The target is a bacterial DUF7660 domain-containing protein: MSDLNDIEAAVNDEASFINFLNALAADWEEDQRKESLRPSSPYDAGANGWENVSAGDFLEAASAWARSTGGRAENDADKNPWRRAAEILHAGKFYE

The starting design was a helical minibinder of 82 residues: QSPAEKIKAAFLAEIKELTEPGEESEEEIEEHVNLFQKAYVRRAKQAKNDPLLAESFSVASFLRAGIKKFKKLREAKKAAKQ

Computed backbone of the complex, before any changes:
Amino acid sequence: MSDLNDIEAAVNDEASFINFLNALAADWEEDQRKESLRPSSPYDAGANGWENVSAGDFLEAASAWARSTGGRAENDADKNPWRRAAEILHAGKFYE
Amino acid sequence: QSPAEKIKAAFLAEIKELTEPGEESEEEIEEHVNLFQKAYVRRAKQAKNDPLLAESFSVASFLRAGIKKFKKLREAKKAAKQ
């Protein structure tokens, strides 16, 4: 299975963006499953690297990352806004 | 002084300011500080091998996240006494 970085890099339309969303959600679910079996230390990320596990924290982090990277996050968001959106959501997983 | 030592001291100062007298023992505070510092060291190692993580990783952001986690642990502990 391709990792999230590979799936993100392939995003260029609605269908590939939805595929990325599904992969990100599955990654979250697996993280939670692993955490329920073998909890990480309280100050660590989850088993798959999830820092922002609630919807609110995830969205806040994605927004903050997008704001901080608006001029340099990718070469040109006008050329591939679908990949930029995927990139922003992906950052929501770990950005602090 | 190393980044790990600086962030440990900053975290200690912050959580002591947040806790009320008698809320947490000295041993409990020390455990939180040690767990936080170990997590920082692990994250710094990961960032060396992951450009996206390295881009978003800083002492300031990790400290902020640690304080937030400490506050959530306090709230969970209080709720468990209900």
């Amino acid at each position: 299975m391709s990792d999230l970085n590979d799936i993100e890099a392939a995003v260029n339309d609605e269908a590939s963006f939805i595929n990325f969303l599904n992969a990100l959600a599955a990654d979250w679910e697996e993280d939670q499953r692993k955490e329920s079996l073998r909890p990480s230390s309280p100050y660590d990320a989850g088993a798959n690297g999830w820092e922002n596990v609630s919807a609110g924290d995830f969205l806040e982090a994605a927004s903050a990352w997008a704001r901080s990277t608006g001029g340099r996050a990718e070469n040109d968001a006008d050329k591939n806004p679908w990949r930029r959106a995927a990139e922003i959501l992906h950052a929501g997983k770990f950005y602090e | 002084q190393s980044p790990a030592e600086k962030i440990k001291a900053a975290f200690l100062a912050e959580i002591k300011e947040l806790t009320e007298p008698g809320e947490e023992s000295e041993e409990e505070i020390e455990e939180h500080v040690n767990l936080f510092q170990k997590a920082y060291v692990r994250r710094a190692k990961q960032a060396k091998n992951d450009p996206l993580l390295a881009e978003s990783f800083s002492v300031a952001s990790f400290l902020r996240a640690g304080i937030k986690k400490f506050k959530k642990l306090r709230e969970a502990k209080k709720a468990a006494k209900q």

Binder helices 1, 2 and 4 gathered around Tyr43, on a target loop, while helix 3 lay against the target's Phe94 and Tyr95. Binder arginines and lysines met an acidic surface that included Asp44, Glu51, Asp57 and Glu96. Nothing here was measured; every structure and outcome is a prediction.

Step 1 was L52M, in helix 3, where leucine rested on target Phe94. The prediction was essentially unchanged. Methionine also reached target Glu87, His90 and Ala91, but the wider contact was apparently worth little, and it was not kept.

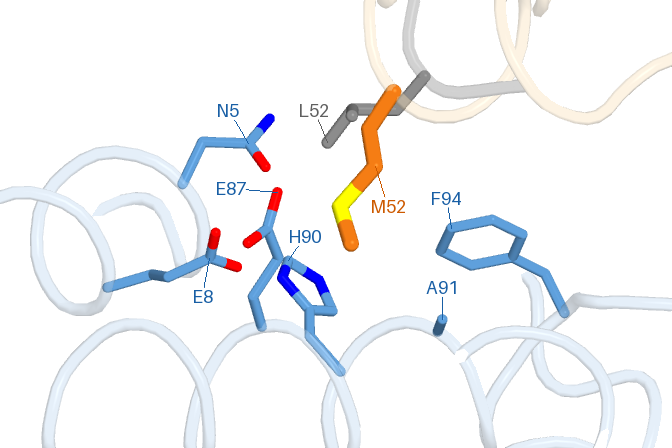
L52M, with the old side chain gray, the new one orange, and target Asn5, Glu8, Glu87, His90, Ala91 and Phe94 blue. Dashes in these pictures mark polar contacts in a single prediction; the text follows the consensus of the predictions, so the two can differ.

Step 2, E55Q+S61H, changed a helix 3 glutamate paired with target Arg72 and a helix 4 serine touching target Glu96. It came out level with the start. Gln55 gave up the salt bridge while His61 added contact with target Tyr95, so loss and gain may have cancelled.

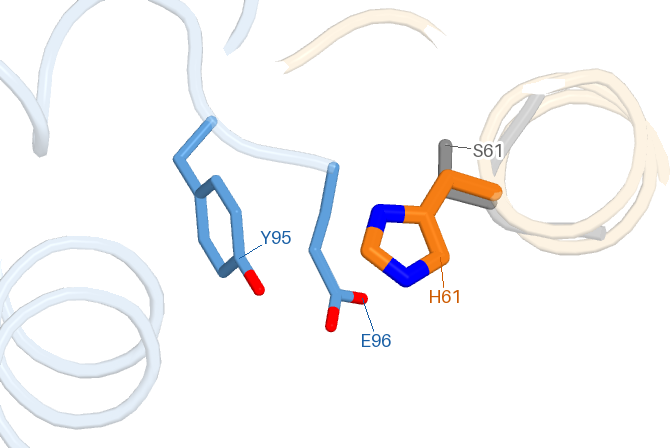
S61H beside target Tyr95 and Glu96.

Step 3, F62H, replaced a helix 4 phenylalanine that only grazed target Tyr43 and Glu96. It was computed to be favorable and became the running best. His62 hydrogen-bonded to Glu96, and binder Arg43 gained a hydrogen bond to the backbone of target Phe94. A polar ring probably suits the neighboring carboxylate better than a hydrophobic one.

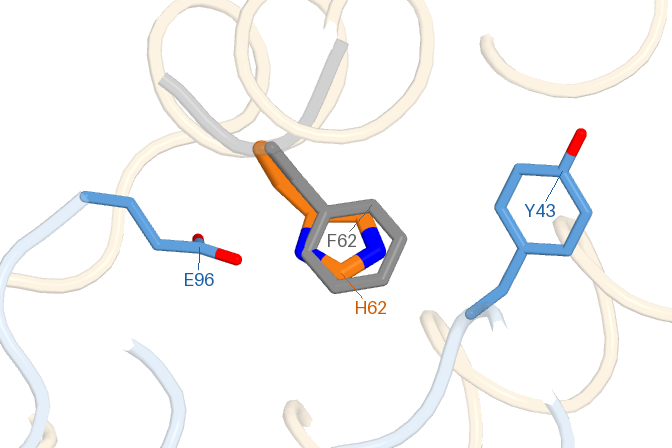
F62H with target Tyr43 and Glu96.

Step 4 was R43K+S61T. Arg43, on binder helix 2, engaged target Glu51, Glu96 and the Phe94 backbone, while Ser61 touched Glu96. The pair came out behind in the prediction. Lysine kept only the salt bridges, threonine scarcely met Glu96, and binder His62 lost its hold there. Charge alone may not replace arginine's broad hydrogen-bonding group, though either mutation could be responsible.

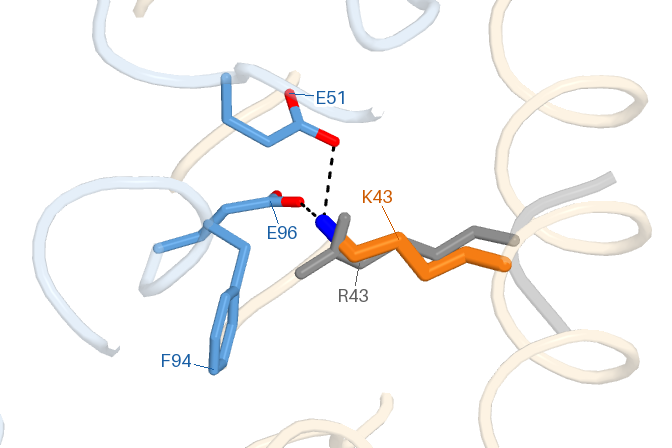
R43K near target Glu51, Phe94 and Glu96.

Step 5, L52M+A65S, altered the leucine on target Phe94 and a helix 4 alanine against target Glu96. The predicted effect was neutral. Met52 spread onto target His90 and Ala91, and Ser65 hydrogen-bonded to Glu96, additions that seemingly counted for little.

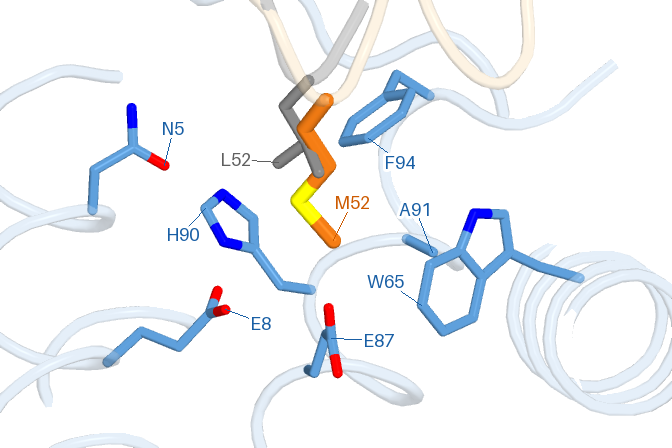
L52M among target Asn5, Glu8, Trp65, Glu87, His90, Ala91 and Phe94.

Step 6 put L52M alone on the running best, again replacing the leucine on target Phe94. The model saw no real difference. Methionine reached target Trp65, Glu87 and Ala91, while binder Lys68 lost its salt bridge to target Glu60, perhaps offsetting any gain.

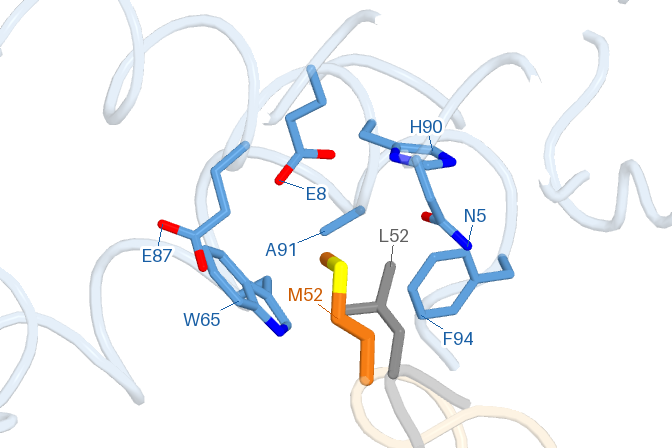
L52M and the target residues around it, including Trp65, Glu87, Ala91 and Phe94.

Step 7, R43V+L73A, removed the arginine bridging target Glu51 and Glu96 and shortened a helix 4 leucine lying on target Pro42 and Tyr43. This was a far poorer predicted binder, which could not be placed reliably on the target. Losing salt bridges and hydrophobic cover together was probably too much, but their shares cannot be separated.

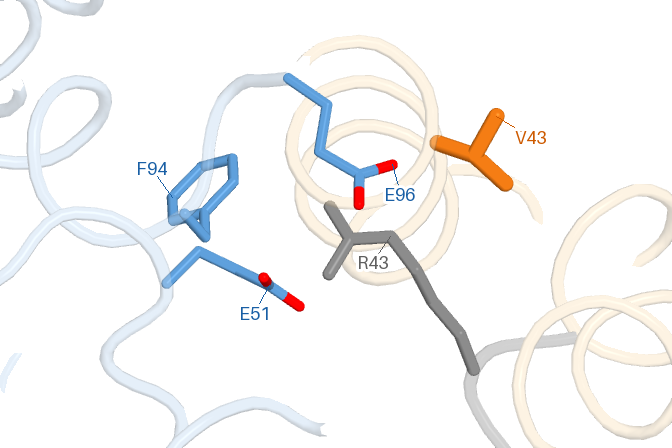
R43V laid onto the earlier design's pose, with target Glu51, Phe94 and Glu96.

Step 8 isolated A65S, at the alanine next to target Glu96. It tied with the running best in the prediction. Serine again hydrogen-bonded to Glu96, a bond that may only repay the cost of taking both groups out of water.

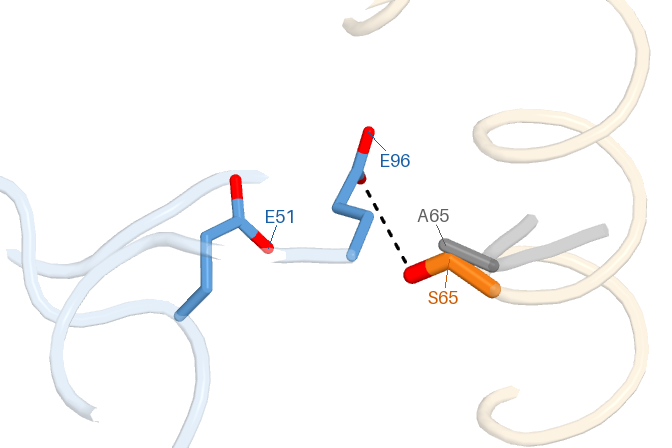
A65S beside target Glu51 and Glu96.

Step 9, L35Q+A39E, changed two helix 2 residues that touched target Tyr43, the alanine also meeting target Asp44. The predicted effect was strongly negative, and no dependable binding geometry emerged. Plausibly the tyrosine lost its nonpolar surroundings and the new glutamate was repelled by Asp44, although neither mutation was tried alone.

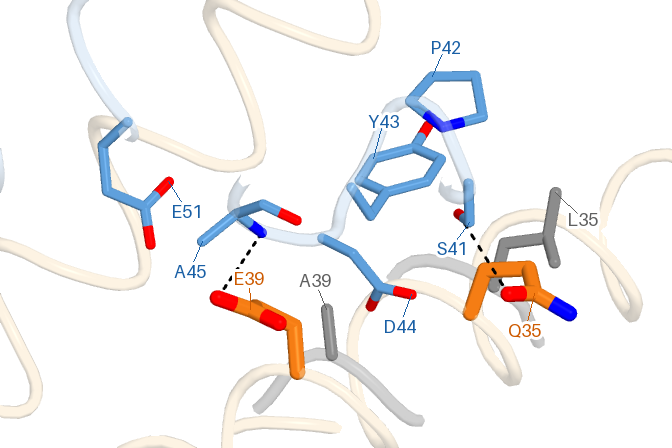
L35Q+A39E with target Ser41 through Ala45, and Glu51.

Step 10 was F70M, at a helix 4 phenylalanine set against target Tyr43. By the model, this variant was less likely to bind. Methionine hardly reached the tyrosine, and binder Leu73 lost contact with it too, suggesting that the rigid ring supports the packing around it.

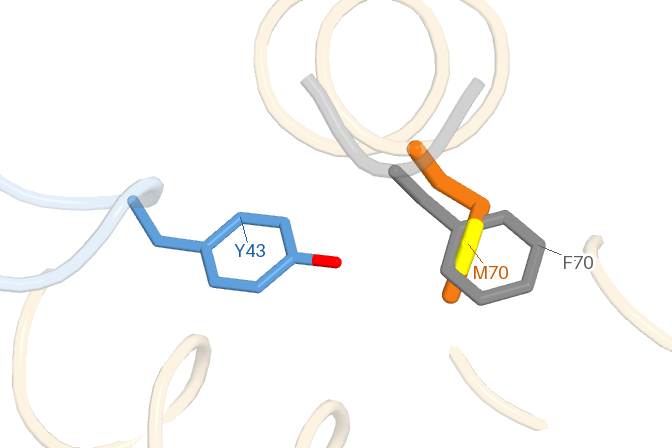
F70M next to target Tyr43.

Step 11, A39W, enlarged the alanine facing target Tyr43 and Asp44. It was computed to be unfavorable. Tryptophan hydrogen-bonded to target Glu51 and the Tyr43 backbone and reached target Glu96, but binder Arg43 lost its bridge to Glu96 and binder His32 its packing against Tyr43. The bulky ring seems to have displaced better contacts than it made.

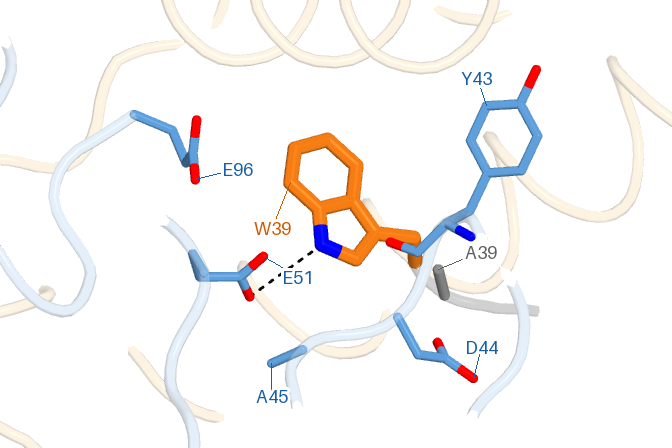
A39W among target Tyr43, Asp44, Ala45, Glu51 and Glu96.

Step 12, E55A+H62F, replaced the glutamate paired with target Arg72 and the histidine bonded to target Glu96. It came out behind in the prediction. Ala55 made no lasting contact, Phe62 merely brushed target Tyr43, and binder Arg43 lost its bond to the target Phe94 backbone. Undoing step 3 could account for this, which leaves the cost of E55A uncertain.

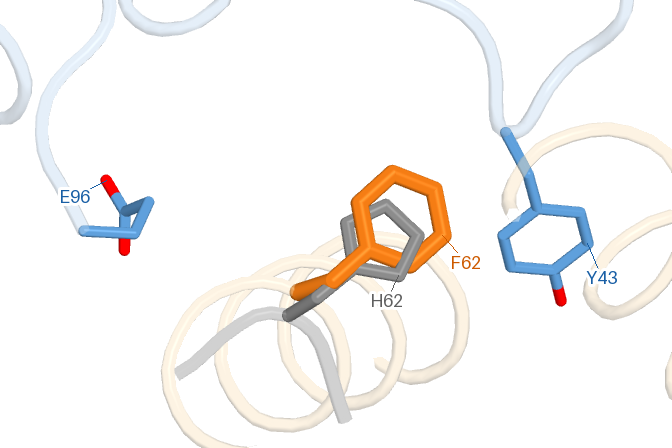
H62F with target Tyr43 and Glu96.

Step 13 was L52M+E55K, at the helix 3 residues contacting target Phe94 and Arg72, respectively. The result was a better predicted binder and became the running best. Lys55 formed a salt bridge with target Glu87 and lay against target Trp65, to which its backbone hydrogen-bonded. Met52 covered target Glu87, His90, Ala91 and Phe94, and both its backbone and binder Asp50 hydrogen-bonded to target Asn5. Binder Arg43 traded the target's Phe94 backbone for that of Gly49. Since L52M alone had been neutral, the lysine probably made the difference, possibly with help from methionine. Its long stem and charged tip suit a tryptophan beside a glutamate.

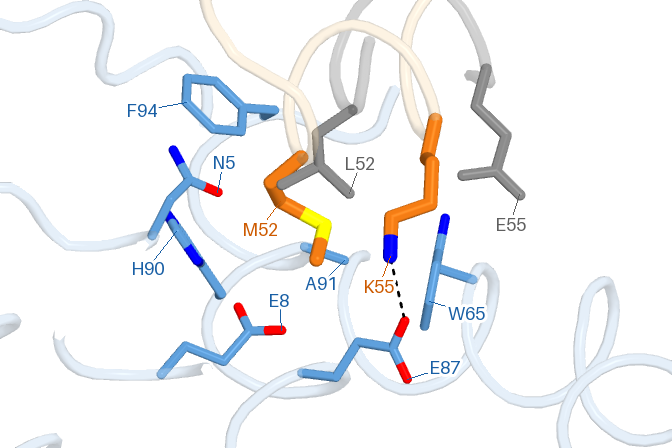
L52M+E55K with target Asn5, Glu8, Trp65, Glu87, His90, Ala91 and Phe94.

Step 14, Y40F+P51K, changed a helix 2 tyrosine with no persistent target contact and a helix 3 proline touching target Asn5. The predicted effect was negligible. Phe40 likewise stayed off the target, and Lys51 only skimmed Asn5, so the proline's contact appears to matter little.

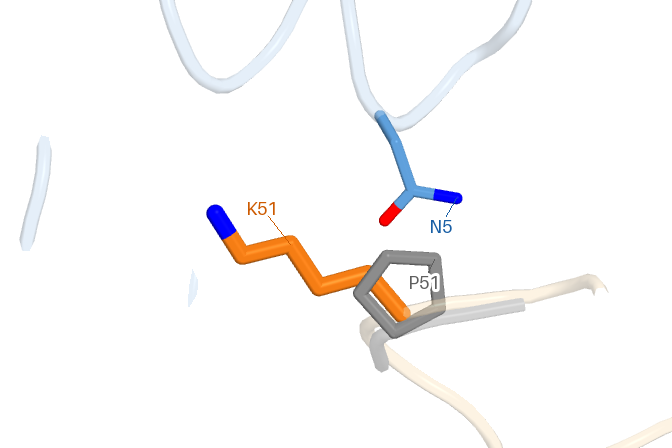
P51K beside target Asn5.

Step 15, R42K+A65S, involved the helix 2 arginine paired with target Asp44 and the alanine on target Glu96. It came out even in the prediction. Lys42 kept the salt bridge, and Ser65 now hydrogen-bonded to target Glu51, again without evident benefit.

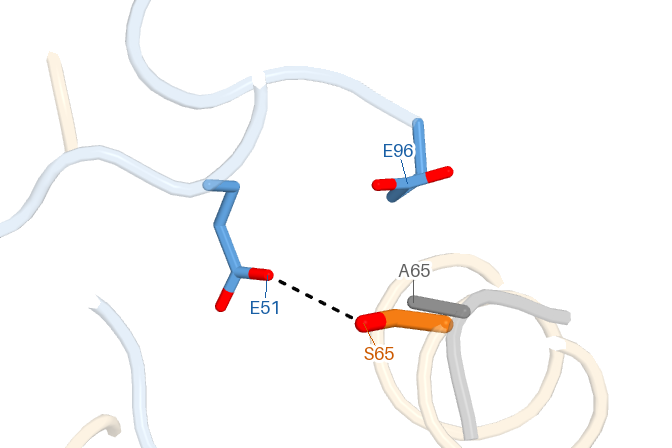
A65S near target Glu51 and Glu96.

Step 16 made R42K alone, at that salt bridge to target Asp44. It was computed to be neutral, and arginine stayed. The bridge survived, suggesting that a positive charge is enough here.

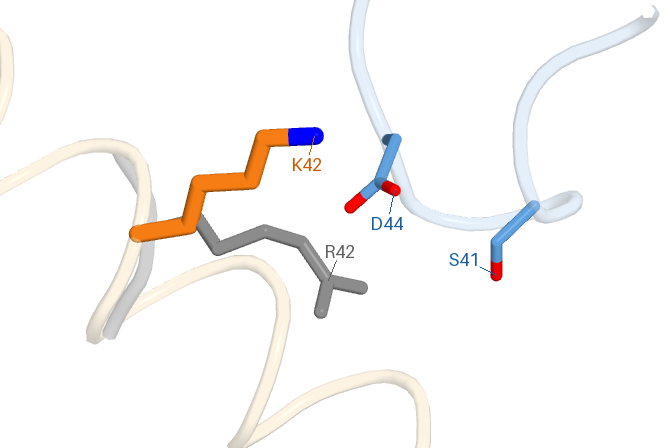
R42K with target Ser41 and Asp44.

Step 17, A39I, returned to the alanine against target Tyr43 and Asp44. The variant came out far behind in the prediction. Isoleucine touched the same residues, but binder Arg43, Asp50 and Pro51 lost contacts with target Gly49, Phe94 and Asn5, respectively. A side chain branched close to the backbone may wedge the partners apart, though the contacts do not fully explain why the penalty was larger than tryptophan's.

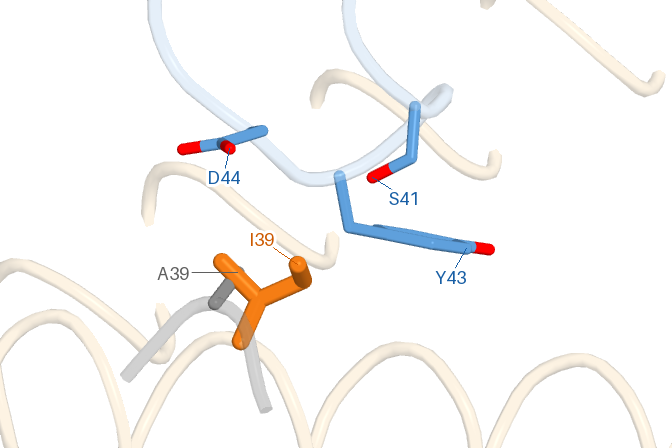
A39I beside target Ser41, Tyr43 and Asp44.

The best design overall carried L52M+E55K+F62H. It was a far better predicted binder than the start, with a confidently modelled interface. Its sequence was: QSPAEKIKAAFLAEIKELTEPGEESEEEIEEHVNLFQKAYVRRAKQAKNDPMLAKSFSVASHLRAGIKKFKKLREAKKAAKQ

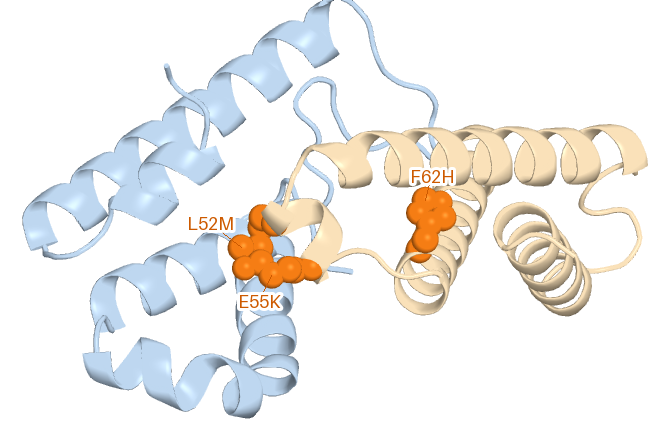
The final complex, with the target pale blue, the binder pale orange, and the side chains changed by L52M+E55K+F62H as orange spheres.

The predictions favor a snug, largely nonpolar pocket for target Tyr43, built from binder Phe11, His32, Leu35, Phe36, Ala39, Lys69, Phe70 and Leu73. Position 39 did best as alanine, and position 70 with its aromatic ring.

Around that pocket they favor positive side chains facing the target's acids: arginine at binder position 43 and lysine at 69 for Glu51, either one at 42 for Asp44, and lysines at 68 and 72 for Asp57. Histidine was preferred to phenylalanine at 62, although its bond to target Glu96 was not among the final design's contacts. On helix 3, they favor Lys55 facing target Trp65 and Glu87, together with Met52 on target Phe94.

The things to avoid, by the model, are bulk at 39, polar residues at 35 and 39 together, and changes that strip Arg43 of its partners or uncover target Tyr43. Extra contacts alone, such as a serine hydrogen bond from position 65, brought no predicted gain.